Biochemist: How does an antibody grip a surface where carboxylates, which are costly to pull out of water, lie beside greasy side chains? That is the problem at this site on PTS sorbitol transporter subunit IIA, from an unclassified Lactobacillus.

The target sequence is: MEFKTKITRIGSDALKAEDQMIVLFGTAVTDEIAEVSLGQEFIDPSTQKKFTIEAGDSILIGSKKYLVNYVGRMTQENMRSIGHVNLIFNTTDNHLASAVYLDGEMDPADISLGTIITYAKS

The starting antibody Fv is: VH: QVQLQQSGAELVKPGASVKLSCKASGYTYTLYSMNWVRQRPEQGLEWIGWILAYNGKTQYNEKFKGKATLTTDTSSSTAYMQLSRLTSEDSAVYFCARKDYLLSEHYWGQGTLVTVSA VL: DIVMTQSPATLSVTPGDRVSLSCRASQSIEKLVHWYQQKSHESPRLLIKYASILESGIPSRFSGSGSGSDFTLSINSVEPEDVGVYYCQNLYRGPYTFGAGTKLELK

Predicted starting complex, target first:
């Protein structure tokens, strides 16, 4: 089962290459967090409450595929409730509770309004 | 471990200014906002404003515009709040609180008592 | 400004009681509400994020519910250490106002 979201908002400080991290929220976001985060919305809203993700799954940002190495313990609950996850690139250290750790580097040029993020089972 | 260490109590006269500090440690300071909250004696909590260390942006409760000024120094991981033209109504405990945009954990400083007395 | 109205102002309970504290926003704020506990002479402590997400380290007897303008904090079996004042806070765009608080006390 795949889950797809669409980028609907890009905070003015959300995409900096040096961070190698992106912060995603749904509509439940505060003003200061909106400055540093991306907005995402499930393309099929009925699937949000069924969201799952595990190590070994993949995330596609547009067409670029990343392997999921580790999933923080709060990630599924936060995705189901408010659409929140932190995507952490190219490291497995510092296990944040609401995060997914991915292989490879993030390139800000891969992300714009309307970009599709796919959360895919292995 | 995360700590927010606030500056010590202040006793000041009406009309004075005071600058309160909140020193952060145990996390990457620039990844979080710092919120400031007032609690007057035997009263509830009042949100003053936030400052985002990442870019220095602020938002204020309109009630506190002209009263409070929020700044940050990323080199020392310290947030500051200057309170101006103090009156007895400004006598309160002032808290700083780290607000978590990574949805990890929230932390509050221990509070700074400001007493405005003639 | 968004007004957060908490009720009751004071709630007297016996240990083991199931209790519900109400918070009503003056307009829809979706799920953008936090709940805090403040014990006497202490800093506030976050209990519930975004209406329903339990903060790490908070006992599972605490839960939150609601969306839109009506929110509830529930304690399914009150313990003596739960005495204190409970605040809700609006996190919707604009001033992040708090409610006036509900004081929880033992009978």

Structural biologist: All the structures and outcomes here are computed predictions, judged at the interface, and none is measured. Numbering runs sequentially along each chain, without an antibody scheme. Each mutant is compared with the parent sequence, meaning the best design so far.

Biochemist: Does heavy-chain Lys99Asp undermine what the parent sequence already does well?

Structural biologist: Yes, it is predicted to. Lys99 in CDR-H3 forms a salt bridge with target Glu32, while the mutant cannot be placed reliably on the target. Aspartate probably turns that attraction into repulsion, so lysine stays.

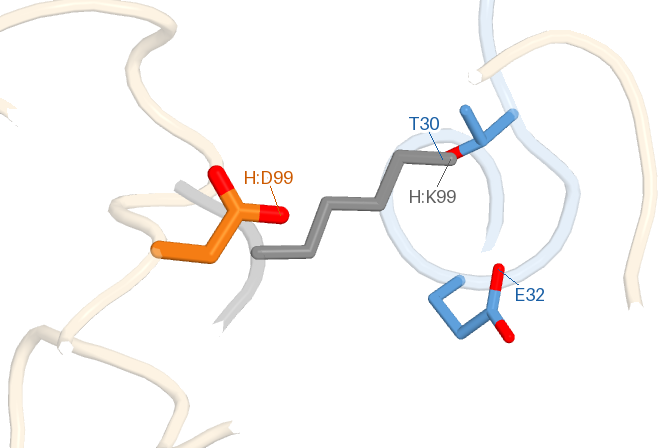
Heavy-chain Lys99Asp near target Thr30 and Glu32, with the old side chain gray, the new one orange and target residues blue. Here and below, any dashes link polar atoms that lie close in one sampled model; the text follows the consensus of the predictions, so the two can differ.

Biochemist: Is the light-chain Tyr96Arg mutant worse at binding than the parent sequence?

Structural biologist: No, it is modelled as equivalent. Tyr96 in CDR-L3 rests against target Asp31, hydrogen bonding to its backbone and side chain. Arginine instead pairs with target Glu32, while heavy-chain Ser33 and Trp50 lose hydrogen bonds to Glu32, and heavy-chain Gln59 loses its bond to Asp31. The trade seems to cancel out, and tyrosine remains.

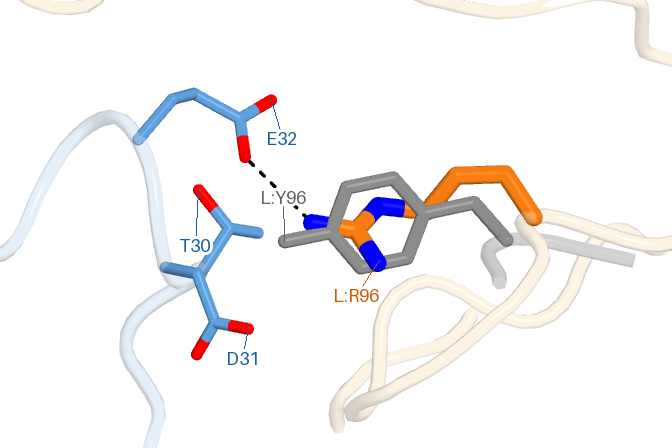
Light-chain Tyr96Arg with target Thr30, Asp31 and Glu32.

Biochemist: Would light-chain Leu32Ser make a stronger or a weaker candidate?

Structural biologist: Weaker, the prediction suggests. Leu32 in CDR-L1 nestles against target Ala28 and Val29. Small, polar serine presumably cannot cover that nonpolar patch, though the mutant's placement is too uncertain to confirm this. Leucine is kept.

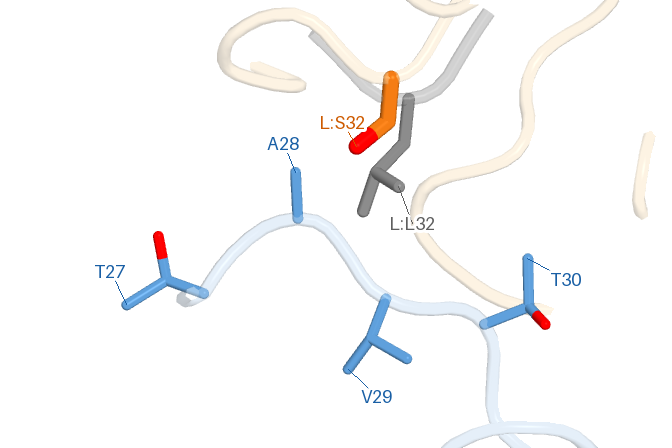
Light-chain Leu32Ser with target Thr27, Ala28, Val29 and Thr30.

Biochemist: Could light-chain Arg93Tyr weaken the interaction?

Structural biologist: Yes, weakening is expected. Arg93 in CDR-L3 makes a salt bridge with target Asp31, and no dependable arrangement emerges with tyrosine. The lost charge or the rigid, bulky ring could be responsible. Arginine stays.

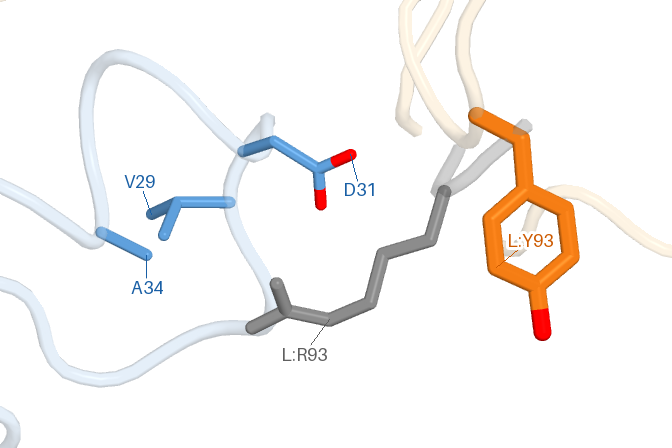
Light-chain Arg93Tyr with target Val29, Asp31 and Ala34.

Biochemist: True or false: heavy-chain Tyr54Lys would cost the antibody some binding.

Structural biologist: False; it gains predicted binding. Tyr54 in CDR-H2 lies against target Asp13 and Lys16 and hydrogen bonds to Asp19. Lysine forms salt bridges with Asp13 and Asp19, still touching Asp13 and also bonding to its backbone. A flexible cation probably suits this acidic loop better.

Elsewhere, heavy-chain Leu102 picks up target Met21, while hydrogen bonds disappear between heavy-chain Lys57 and target Ser12, and between light-chain Gly94 and target Asp31. This mutant becomes the parent sequence.

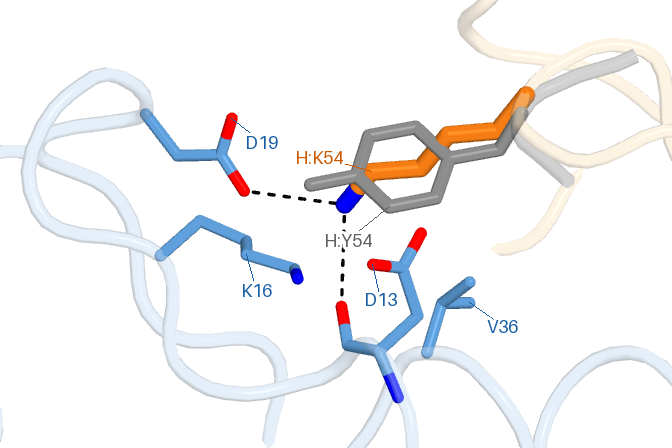
Heavy-chain Tyr54Lys with target Asp13, Lys16, Asp19 and Val36.

Biochemist: Does light-chain Ile53Gln weaken or strengthen the association?

Structural biologist: Neither, as computed. This CDR-L2 position exchanges nonpolar contact with target Ile82 for a hydrogen bond to Asn78. Heavy-chain Asn35 also bonds to target Glu32 and light-chain Tyr96 meets target Thr30, but light-chain Leu32 lets go of target Val29. It looks like an even exchange, and isoleucine is retained.

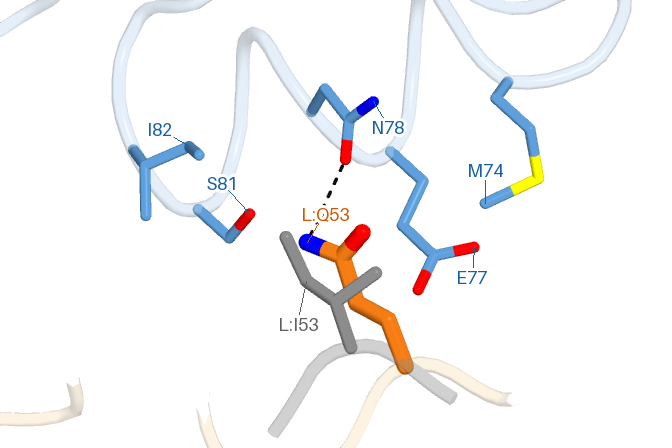
Light-chain Ile53Gln with target Met74, Glu77, Asn78, Ser81 and Ile82.

Biochemist: Does light-chain Arg93Asn undermine the parent sequence?

Structural biologist: No, it keeps pace in the predictions. In the current parent sequence, Arg93 only grazes target Asp31, as does asparagine. The charge appears dispensable here, so tyrosine's problem may be bulk, although that mutation has a different background. Arginine carries on.

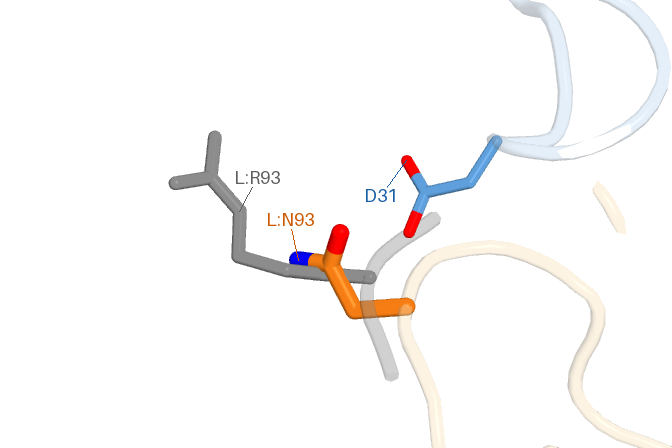
Light-chain Arg93Asn with target Asp31.

Biochemist: Is the light-chain Leu32Phe mutant a worse binder than the parent sequence?

Structural biologist: Yes, it is predicted to be worse. Phenylalanine keeps leucine's contact with target Ala28 but misses Val29. Heavy-chain Trp50 also separates from target Asp31, and light-chain Ile53 from target Ile82. Since both serine and phenylalanine fall short, I infer that shape matters as well as greasiness. Leucine stays.

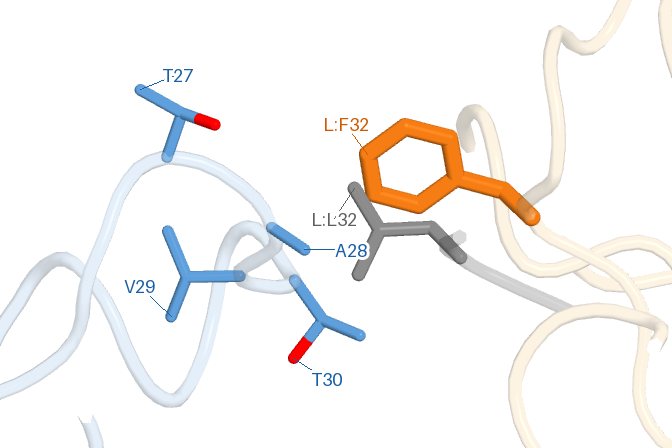
Light-chain Leu32Phe with target Thr27, Ala28, Val29 and Thr30.

Biochemist: Would light-chain Tyr92Phe give a stronger or a weaker candidate?

Structural biologist: Neither; the models seem equivalent. Tyr92 in CDR-L3 just brushes target Asp31, and phenylalanine makes no lasting contact. Light-chain Ile53 loses target Ile82 as well. The hydroxyl apparently contributes little, and the mutation is set aside.

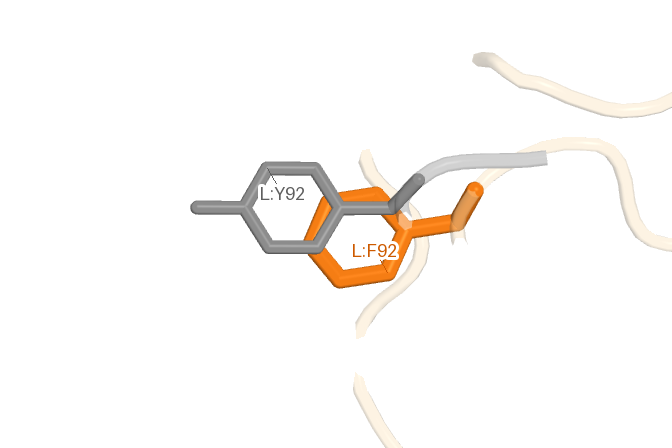
Light-chain Tyr92Phe, with no target residue near enough to draw.

Biochemist: Could heavy-chain Tyr29Arg weaken the interaction?

Structural biologist: Unlikely; it is predicted to strengthen it. Neither side chain at this CDR-H1 position consistently touches the target. Elsewhere, heavy-chain Leu52 gains target Val36 and light-chain Ile53 gains target Ser81, while heavy-chain Leu103 leaves target Asn78 and His84. Light-chain Tyr96 moves a hydrogen bond from target Asp31 to Glu32.

A shifted fit or long-range attraction to the acidic surface might help, but the contacts do not settle the cause. This becomes the parent sequence.

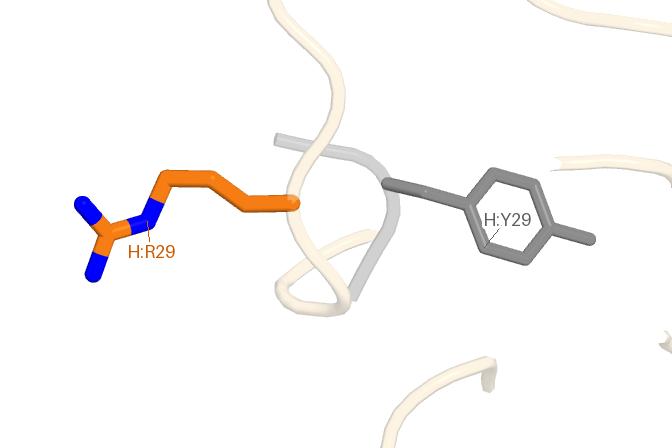
Heavy-chain Tyr29Arg, with the old binder laid onto the new pose and no target residue near enough to draw.

Biochemist: True or false: light-chain Glu30Leu would cost some binding.

Structural biologist: False; computed binding is retained. Glu30 in CDR-L1 hydrogen bonds to target Thr27, whereas leucine only skims Thr27 and Ala28. That bond may be worth little, since water can offer a substitute. The parent sequence is unchanged.

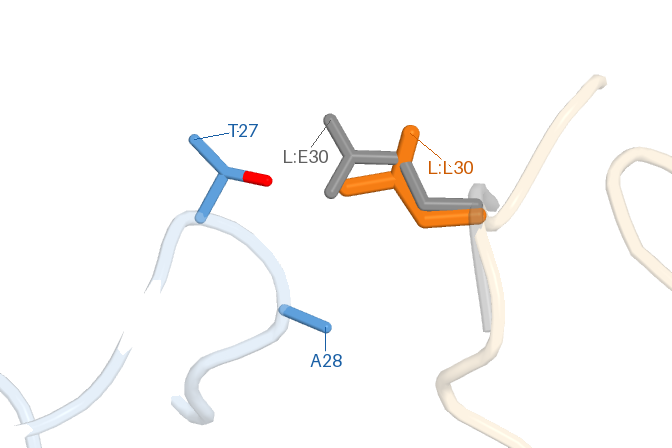
Light-chain Glu30Leu with target Thr27 and Ala28.

Biochemist: Does heavy-chain Asn35Lys weaken or strengthen the association?

Structural biologist: It weakens the modelled association. Asn35 in CDR-H1 is marginally in touch with target Glu32, yet lysine finds no stable target partner. Heavy-chain Ser33 loses its packing against Glu32, and light-chain Tyr96 switches its hydrogen bond back to target Asp31. The longer side chain may disturb the arrangement around Glu32 despite its complementary charge. Asparagine stays.

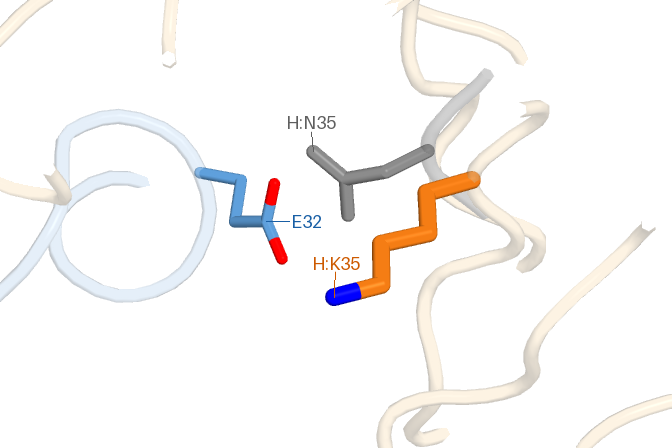
Heavy-chain Asn35Lys with target Glu32.

Biochemist: Does light-chain Glu30Ser undermine what the parent sequence does well?

Structural biologist: No, it is expected to keep pace. Serine gives up the hydrogen bond to target Thr27 and scarcely reaches Ala28. With leucine also tolerated, this position looks permissive. Glutamate remains.

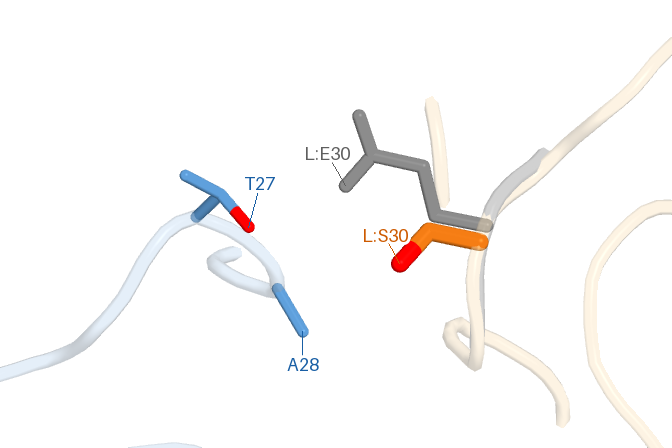
Light-chain Glu30Ser with target Thr27 and Ala28.

Biochemist: Is the heavy-chain His106Glu mutant worse at binding than the parent sequence?

Structural biologist: No, it is predicted to be better. Neither residue at this CDR-H3 position holds a target contact. However, heavy-chain Tyr101 gains a hydrogen bond to target Thr30 and settles against Glu32. Heavy-chain Leu31 moves from target Met21 to Ile33, and heavy-chain Lys54 loses its bond to the backbone of target Asp13.

The benefit is presumably indirect, perhaps through the way CDR-H3 sits. This mutant is the new parent sequence.

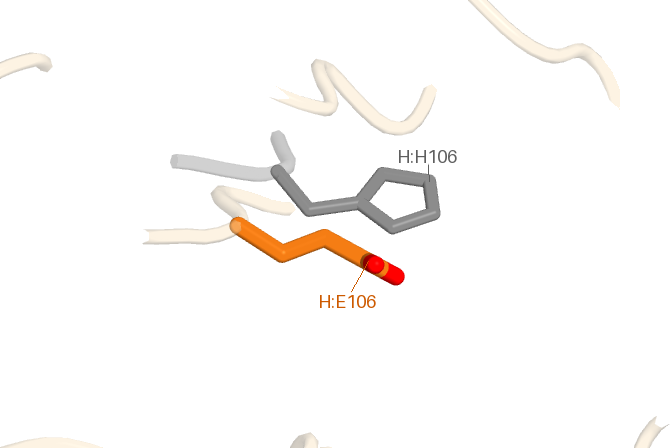
Heavy-chain His106Glu, with no target residue near enough to draw.

Biochemist: Would heavy-chain Ser104Asn make a stronger or a weaker candidate?

Structural biologist: Weaker, it seems from the prediction. Ser104 in CDR-H3 tucks against target Met74 and hydrogen bonds to Asn78, whereas asparagine leans on His84. In the heavy chain, Leu31 returns from target Ile33 to Met21, Leu52 slips from target Val36 to Glu35, and Lys54 leaves Val36 while regaining its bond to the backbone of target Asp13. The larger amide probably fits serine's space poorly and shifts the interface. Serine stays.

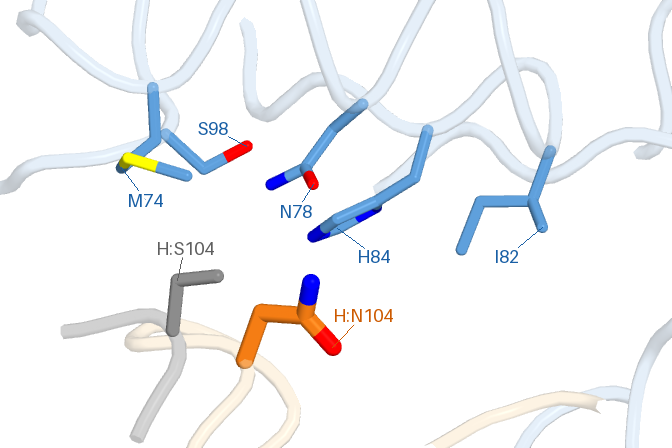
Heavy-chain Ser104Asn with target Met74, Asn78, Ile82, His84 and Ser98.

Biochemist: Which design comes out best overall?

Structural biologist: The one carrying heavy-chain Tyr54Lys, Tyr29Arg and His106Glu, with the light chain unchanged. Its predicted binding is far better than the starting design's, and its interface is modelled with confidence.

Its sequence is: VH: QVQLQQSGAELVKPGASVKLSCKASGYTRTLYSMNWVRQRPEQGLEWIGWILAKNGKTQYNEKFKGKATLTTDTSSSTAYMQLSRLTSEDSAVYFCARKDYLLSEEYWGQGTLVTVSA VL: DIVMTQSPATLSVTPGDRVSLSCRASQSIEKLVHWYQQKSHESPRLLIKYASILESGIPSRFSGSGSGSDFTLSINSVEPEDVGVYYCQNLYRGPYTFGAGTKLELK

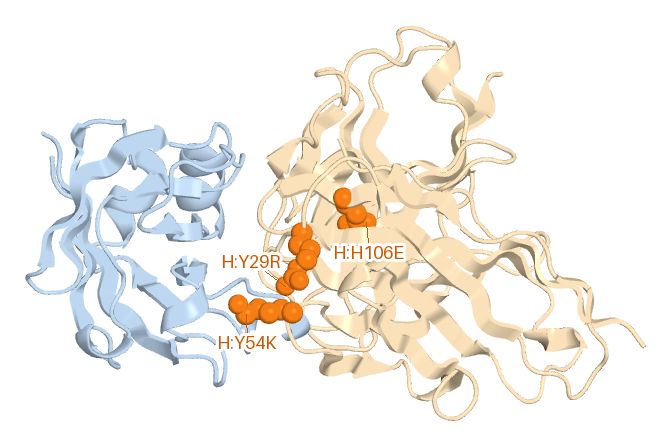
The whole final complex, with the target pale blue, the binder pale orange and side chains that differ from the start as orange spheres.

Biochemist: So what does this target want from a binder?

Structural biologist: The predictions favor opposite charges placed within reach of each other. Heavy-chain Lys54, Lys57 and Glu105 pair with target Asp19, Glu35 and Arg73, respectively. Around target Asp31 and Glu32, they favor hydrogen-bond donors, supplied by heavy-chain Ser33, Gln59 and Tyr101 and light-chain Tyr96.

For the nonpolar patches, they favor medium-sized aliphatic side chains: light-chain Leu32 on target Ala28 and Val29, heavy-chain Leu31 on target Val23 and Ile33, and heavy-chain Leu52 on target Val36. Heavy-chain Leu102 covers target Leu96 and bonds backbone to backbone with Ala97 and Ser98. A small hydroxyl residue suits heavy-chain 104, while heavy-chain Arg29 and Glu106 appear to help indirectly.

Light-chain positions 30, 53 and 92 tolerate the substitutions tried. The predictions argue against aspartate at heavy-chain 99, lysine at heavy-chain 35, asparagine at heavy-chain 104, tyrosine at light-chain 93, and serine or phenylalanine at light-chain 32. Even on this acidic site, they favor added positive charge only where it seems to fit without disturbing its neighbors.